Target, a cyanophage baseplate Pam3 plug gp18 domain-containing protein: MSVESEAQAFKELMSKLPTGYVKFIPFSARNAVSFEFNGVTVLLSALRYNEYSNCYMFDMSWSSTDIIYGIPIRAGIDILKQYKTPLPNMYASNRTFPSQEVLSWREMNLFLIDVSVLENVQS

Starting minibinder: DMMEIIYQLMYIIIRILLRKKPERVIERSLRKAREIYERGRREGLSDEWVVEEMNKLLKEVKRIAREN

Predicted structure:
Amino acid sequence: MSVESEAQAFKELMSKLPTGYVKFIPFSARNAVSFEFNGVTVLLSALRYNEYSNCYMFDMSWSSTDIIYGIPIRAGIDILKQYKTPLPNMYASNRTFPSQEVLSWREMNLFLIDVSVLENVQS
Amino acid sequence: DMMEIIYQLMYIIIRILLRKKPERVIERSLRKAREIYERGRREGLSDEWVVEEMNKLLKEVKRIAREN
């Protein structure tokens, strides 16, 4: 199943859950990914391992001058919390056990979640 | 693997929604999510079956999150 196919299947299944806004981001070390959020085009790129911090990191941009380099990926936290971005919240998950530290980009999934909406959606 | 992606998302959502609760309460809900995933995997159930069970769990989790 291609990455685009997987994202579409996820979207259809998520329509059945009262979570509000959730997006699965099919991101890998070999391919940049772009998507739109509230009319803003966002690019994620340059997924790579940083041997000093012992974690994967990536770059994000949403204009020629709005660029963040070296966003560290860690499980269990909002990885965008310390940055000013046009996006809501972003979480990484380990493929096998979500609570484990993300040590490989092949074992990682990214999710864009609007936590404020999630908390307020009627079940 | 869609079933796994759904489970990973549910883990994150449960942690977010129950973040103010004692760890034992969080762990109980996480265990239920894991049991749904493991059963779906073991019995070859559909992704749709897993989503339906996760929907039931999410309703329970939201009720717990609202409790004092």

The target's site combines helix residues (Phe10, Leu13, Leu118), strand residues (Tyr91, Phe111, Ile113) and loops around Pro18 and Arg95. The binder meets it with helices 1 and 3. Below, binder residues are spelled out and target residues abbreviated. Every structure and outcome is a computational prediction, with no experimental measurement behind it.

The first variant changes aspartate 47 to asparagine and alanine 65 to lysine, both in helix 3. The aspartate grazes Leu13, and the alanine has no steady contact. The pair is worth a look, because it improves predicted binding, and it becomes the incumbent. Asparagine packs against Leu13 and lysine against Glu119. Removing a charge beside leucine or adding one opposite glutamate could each help.

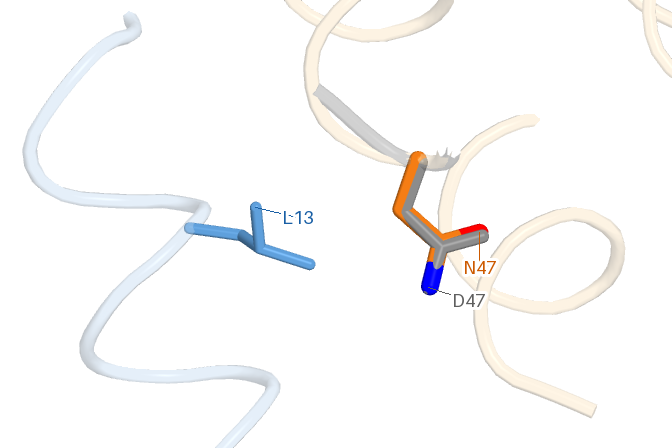
Aspartate 47 to asparagine beside Leu13, with the old side chain gray, the new one orange and the target blue. The close-ups each come from a single predicted structure, whose polar contacts are dashed; the text counts only contacts that most of the models share.

Next come glutamate 4 to aspartate, isoleucine 12 to leucine and asparagine 55 to isoleucine. The old residues touch, respectively, Arg95; Tyr91 and Phe111; and Leu17. Swapping these in leaves a weaker predicted binder. Leucine keeps both aromatic partners and isoleucine 55 gains neighbors, but aspartate seems too short for Arg95, and glutamine 8 loses its hydrogen bond to Asn109.

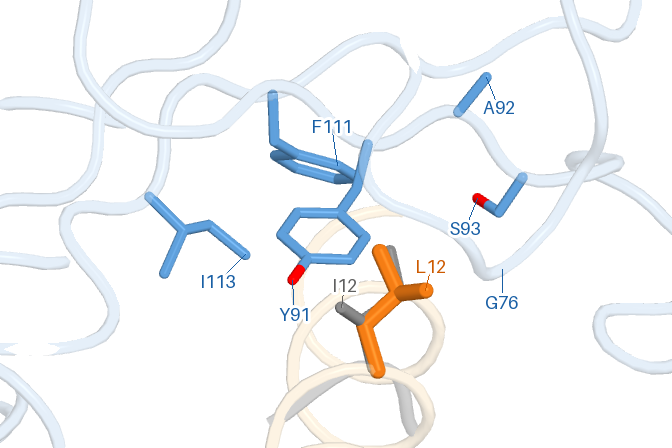
Isoleucine 12 to leucine near Tyr91, Phe111 and Ile113.

Glutamate 4 to methionine is tried with isoleucine 16 to proline and leucine 58 to alanine. The originals contact Arg95; Tyr91, Val115 and Leu118; and Pro18. Annotation: modelled binding is far worse. No reliable bound arrangement emerges. Proline, which cannot donate a helical backbone hydrogen bond, is the natural suspect.

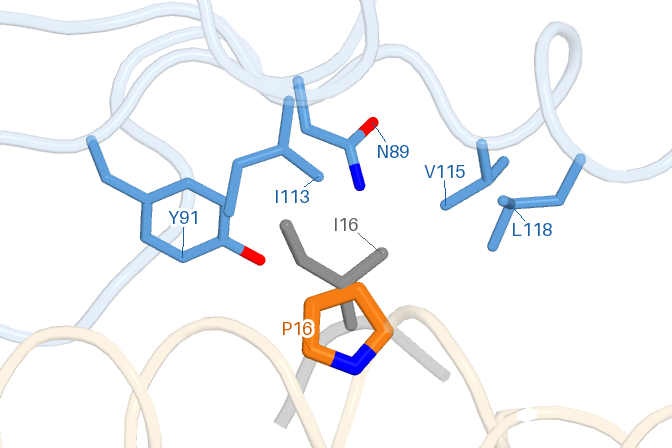
Isoleucine 16 to proline near Tyr91, Val115 and Leu118.

Methionine 2 to isoleucine accompanies isoleucine 13 to threonine. The methionine spans Glu6, Ala9, Phe10 and Leu13, while isoleucine 13 rests on Thr19 and Leu118. These changes seem to hurt predicted binding badly. Position 2 keeps only Phe10, threonine hydrogen-bonds to Tyr21, and isoleucine 5 loses most of its partners, suggesting that helix 1 shifts.

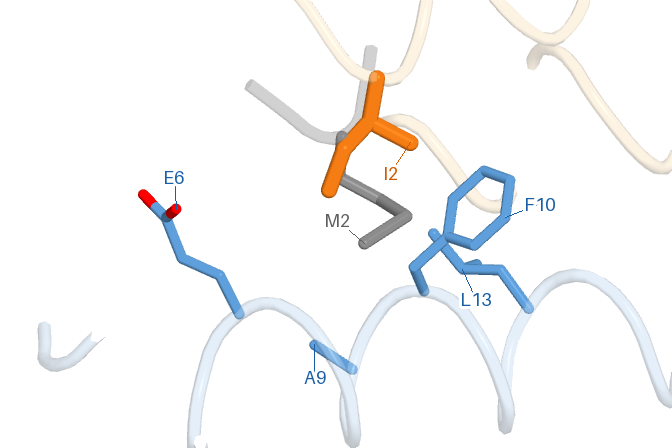
Methionine 2 to isoleucine near Glu6, Ala9, Phe10 and Leu13.

Methionine 2 to glutamate joins leucine 17 to methionine and arginine 19 to threonine. The methionine covers the patch around Phe10, the leucine touches Leu118 and Glu119, and the arginine forms a salt bridge with Glu119. Think of this as a large downgrade in predicted binding. The binder's placement becomes uncertain, perhaps because the salt bridge is removed and a negative charge approaches Glu6.

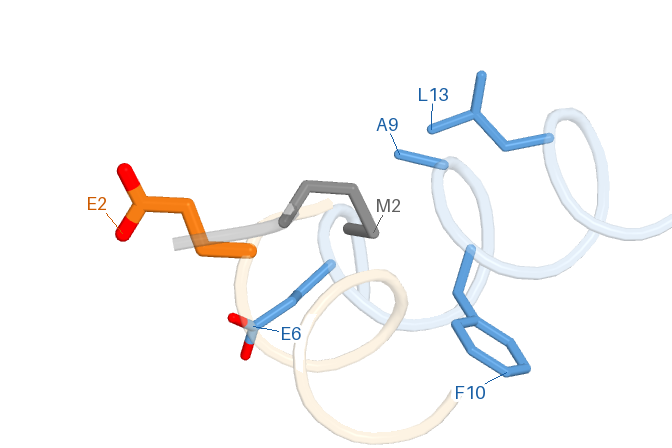
Methionine 2 to glutamate, laid onto the earlier design's pose, near Glu6 and Phe10.

Methionine 2 to isoleucine now comes alone, replacing the side chain that reaches from Glu6 to Leu13. It is worth a look, because by itself it impairs predicted binding. Isoleucine keeps Glu6 and Ala9 but misses Phe10 and Leu13, probably for lack of methionine's flexible reach.

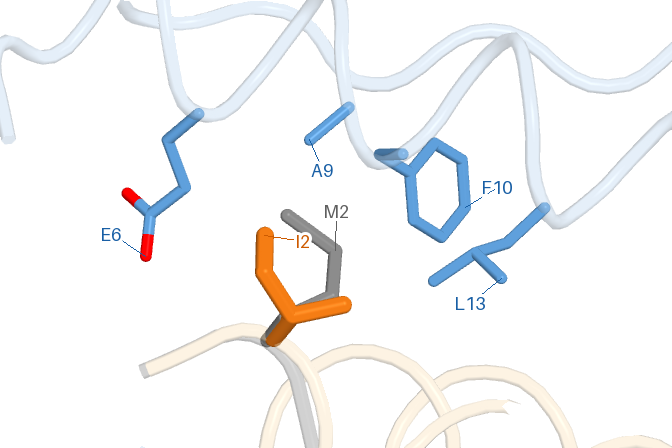
Methionine 2 to isoleucine beside Glu6, Ala9, Phe10 and Leu13.

Leucine 9 to phenylalanine is paired with valine 51 to arginine. The leucine sits among Phe10, Met14, Val22, Phe111 and Ile113, and the valine against Leu13, Lys16 and Leu17. Swapping in both is expected to leave a much weaker binder. No dependable complex appears. The ring may crowd the interface, or arginine may be unwelcome beside leucines and a lysine.

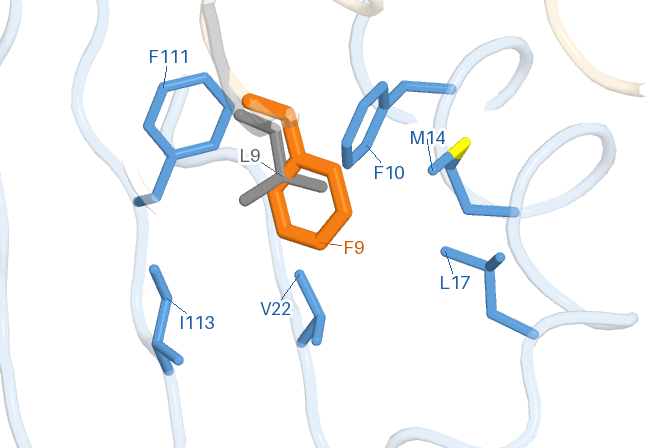
Leucine 9 to phenylalanine among Phe10, Met14, Val22, Phe111 and Ile113.

Another variant takes glutamate 4 to phenylalanine, leucine 17 to valine and valine 51 to threonine. These positions touch Arg95; Leu118 and Glu119; and Leu13, Lys16 and Leu17. Annotation: computed binding falls sharply. Phenylalanine leaves Arg95 for Thr96, Phe97 and Pro98, valine loses Glu119, and threonine loses Leu17. Shorter or more polar side chains may loosen the packing.

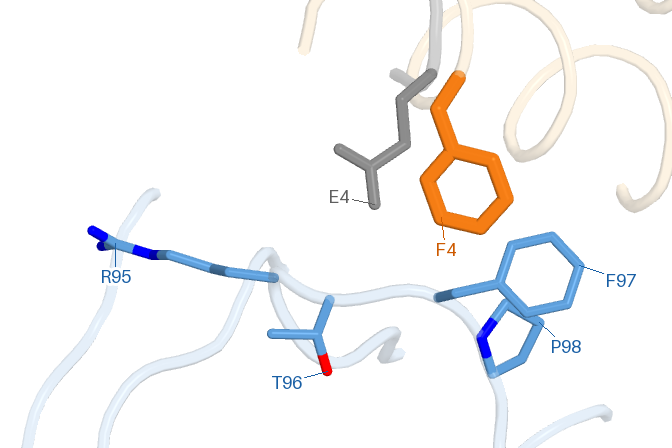
Glutamate 4 to phenylalanine beside Arg95, Thr96, Phe97 and Pro98.

Methionine 2 to isoleucine returns with tyrosine 11 to phenylalanine and lysine 62 to arginine. The methionine lies by Phe10, the tyrosine touches Pro98 and Ser99, and the lysine hydrogen-bonds to the backbones of Pro18 and Val121. The combination seems to help predicted binding and becomes the incumbent. Isoleucine touches Met1 and Ala9, and phenylalanine has no steady partner here. Arginine adds a bond to the Leu118 backbone and packs on Val121. Its extra hydrogen-bond donors are a plausible cause, though untested alone.

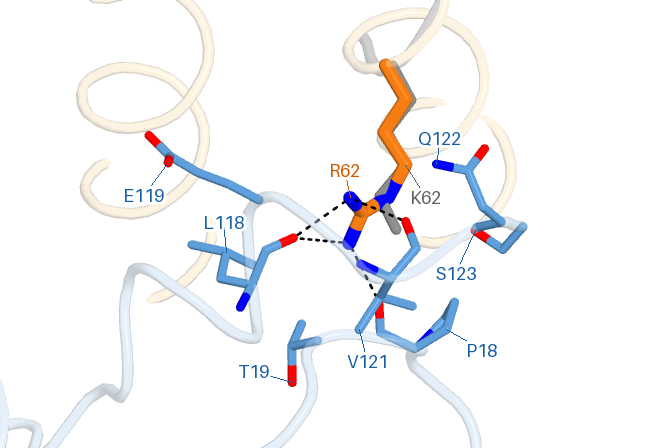
Lysine 62 to arginine near Pro18, Leu118 and Val121.

Aspartate 1 to tryptophan alters the binder's tip, which has a backbone hydrogen bond with Glu6. Think of it as a predicted downgrade. Tryptophan packs against Glu6, but the bond disappears and glutamate 4 leaves Arg95. The added bulk apparently does not repay those losses.

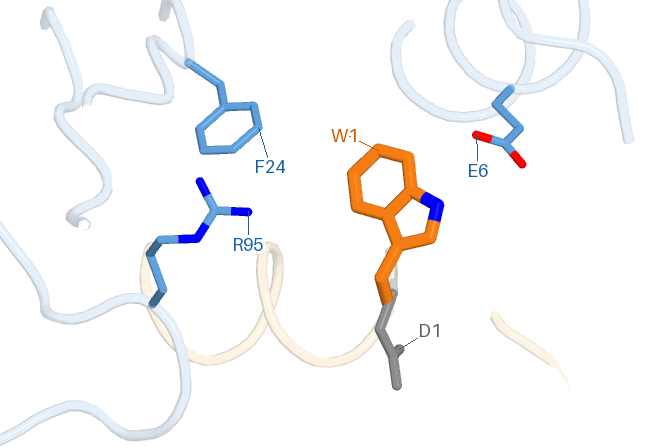
Aspartate 1 to tryptophan near Glu6, Phe24 and Arg95.

Leucine 9 to alanine trims a side chain touching Phe10, Met14, Val22 and Phe111. It is worth a look, because it improves modelled binding, and it becomes the incumbent. Alanine keeps only Phe10 and Phe111, yet isoleucine 6 gains Phe10 and Leu13, and isoleucine 12 gains Ile113. A small residue here probably lets the helix settle closer.

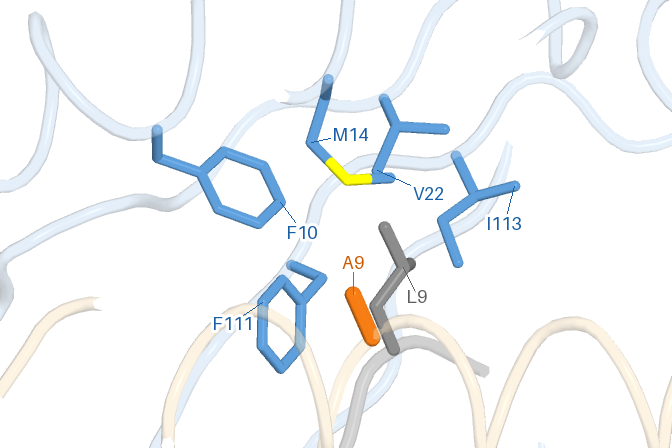
Leucine 9 to alanine among Phe10, Met14, Val22 and Phe111.

Helix 3 then receives asparagine 55 to alanine, leucine 58 to phenylalanine and arginine 62 to threonine. The first two touch Leu17 and Pro18, and the arginine bonds to the Pro18 and Leu118 backbones. Swapping these in gives a weaker predicted binder. Phenylalanine gains Thr19, Leu118 and Val121, but alanine only brushes Leu17 and threonine merely touches Gln122. The lost hydrogen bonds may outweigh the new packing.

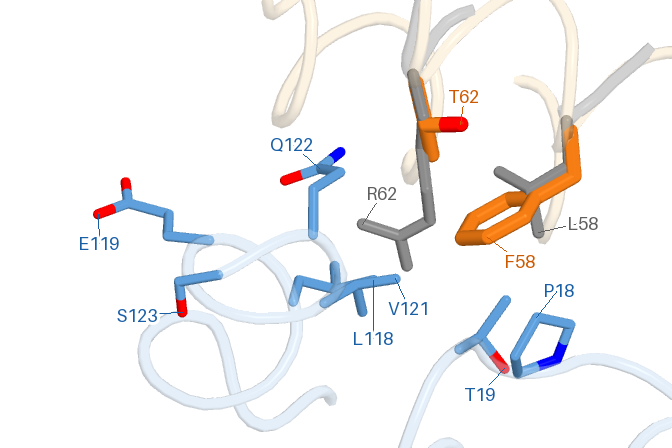
Arginine 62 to threonine and leucine 58 to phenylalanine near Pro18, Leu118 and Val121.

Aspartate 1 to lysine comes with glutamine 8 to phenylalanine and asparagine 55 to tyrosine. The aspartate bonds with Glu6, the glutamine bonds to Ser93 and the Arg95 backbone, and asparagine 55 touches Leu17. Annotation: predicted binding is worse. Lysine rests on Glu6, tyrosine adds Pro18, and phenylalanine packs among Arg95, Pro98, Asn109 and Phe111. Positions 1 and 8 both lose their hydrogen bonds, a likely cost.

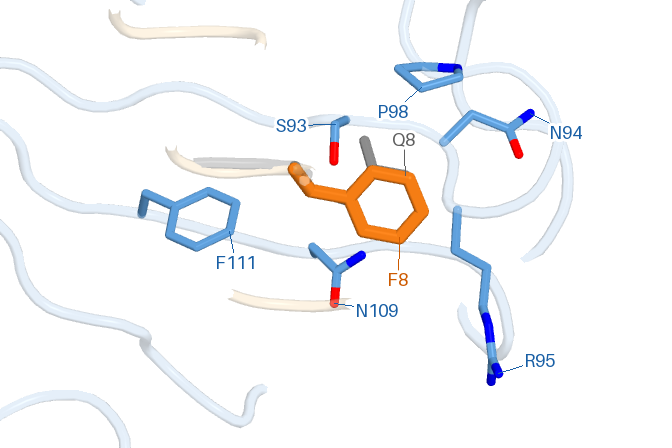
Glutamine 8 to phenylalanine near Ser93, Arg95, Pro98 and Phe111.

Isoleucine 5 to leucine joins methionine 10 to lysine and leucine 58 to tyrosine. The originals contact Glu6, Phe10, Phe24 and Phe111; Leu17, faintly; and Pro18. The changes seem to hurt greatly in the model. Leucine 5 keeps the same partners, and lysine skims Met14 and Thr19. Tyrosine trades Pro18 for Leu118, while arginine 62 loses its Pro18 bond. A displaced helix 3 or a charge near nonpolar surface could be responsible.

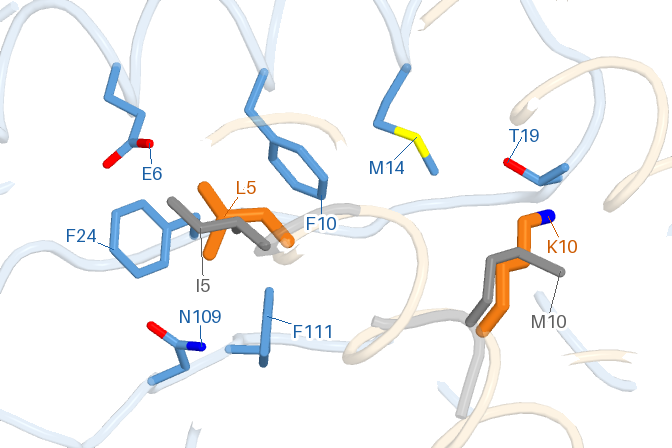
Isoleucine 5 to leucine and methionine 10 to lysine near Phe10, Met14, Phe24 and Phe111.

Glutamine 8 to aspartate, isoleucine 12 to tryptophan and glutamate 48 to methionine follow. The glutamine bonds to Ser93 and Arg95, the isoleucine packs on Tyr91, Phe111 and Ile113, and the glutamate touches Leu13. Think of these as a severe predicted downgrade. Aspartate bonds to Asn109 instead, and methionine moves to Lys16. Tryptophan reaches Gly76 and Ser93 but abandons Phe111 and Ile113. Its bulk may lift the helix, since isoleucines 13 and 16 both lose Leu118.

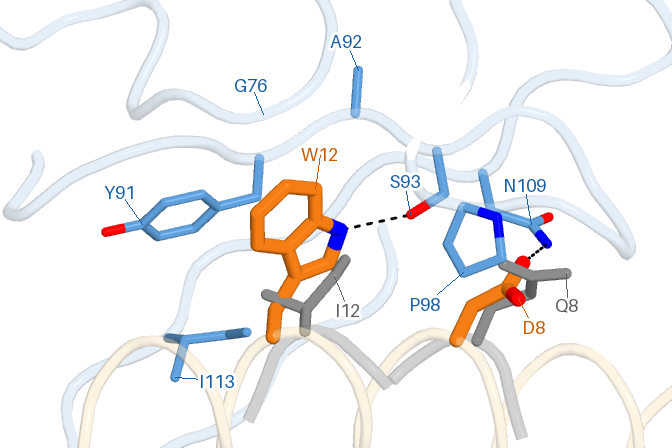
Glutamine 8 to aspartate and isoleucine 12 to tryptophan near Tyr91, Ser93 and Asn109.

Isoleucine 5 to methionine is combined with alanine 9 to leucine and phenylalanine 11 to isoleucine. Positions 5 and 9 share Phe10 and Phe111, and the phenylalanine now lies on Pro98 and Ser99. The set is worth a look, because it impairs computed binding. Methionine loses Glu6 and Phe111, and isoleucine 11 shifts to Phe97. Leucine regains its old partners, but binder positions 6 and 12 lose Leu13 and Ile113, consistent with crowding at position 9.

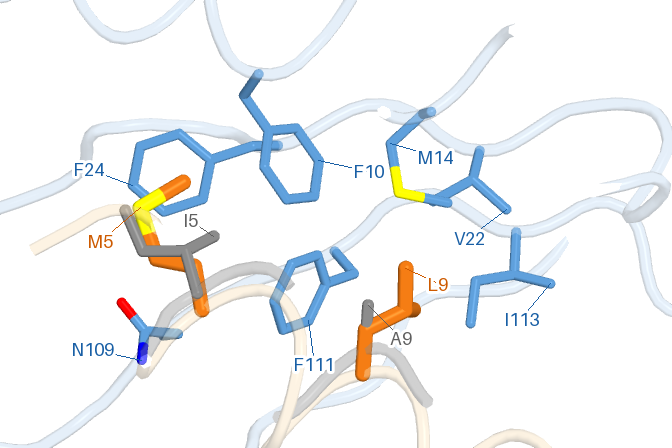
Isoleucine 5 to methionine and alanine 9 to leucine near Phe10, Phe24 and Phe111.

Isoleucine 12 to asparagine is tried with isoleucine 13 to leucine and arginine 19 to isoleucine. The originals engage Tyr91, Phe111 and Ile113; Thr19 and Leu118; and Glu119. Swapping in all three leaves a far weaker predicted binder. No trustworthy pose results, possibly because a polar amide faces hydrophobic surface and the salt bridge is removed.

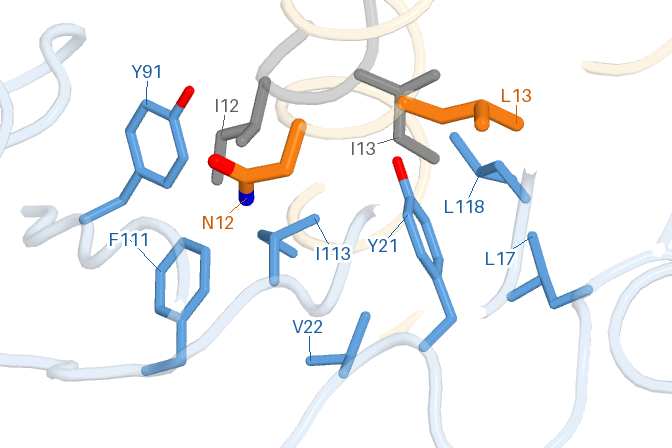
Isoleucine 13 to leucine and isoleucine 12 to asparagine near Tyr91, Phe111 and Leu118.

The best design is the incumbent established by leucine 9 to alanine. It also carries isoleucine 2, phenylalanine 11, asparagine 47, arginine 62 and lysine 65, though the lysine no longer holds a steady contact. Its predicted binding is far better than the starting design's, with a confidently modelled interface.

Final sequence: DIMEIIYQAMFIIIRILLRKKPERVIERSLRKAREIYERGRREGLSNEWVVEEMNKLLKEVRRIKREN

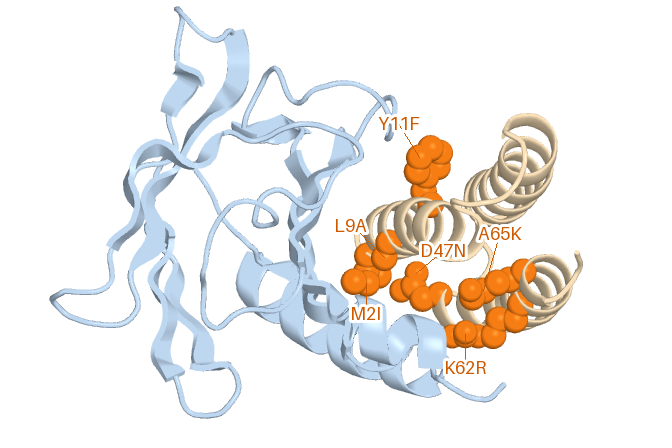
The final complex, with the target pale blue, the binder pale orange and side chains that differ from the start as orange spheres.

Against this target, the predictions favor a hydrophobic face on helix 1, with isoleucines 5, 6, 12, 13 and 16 and leucine 17 covering the surface from Phe10 through Phe111 and Tyr91 to Leu118. Position 9 does best small, apparently allowing its neighbors to pack. Valine 51 and leucine 58 extend the nonpolar contact to Leu17 and Pro18.

Around this core they favor polar side chains with enough reach: glutamate 4 for Arg95, glutamine 8 for Ser93, arginine 19 for Glu119, and arginine 62 for the Pro18 and Leu118 backbones. They disfavor tryptophan at position 1, and variants with proline in helix 1, large rings at 9, 12 or 58, polar residues in the core, or hydrogen bonds traded for packing. Most of these preferences are inferred from grouped changes, so they are less certain than the predicted benefit of alanine 9.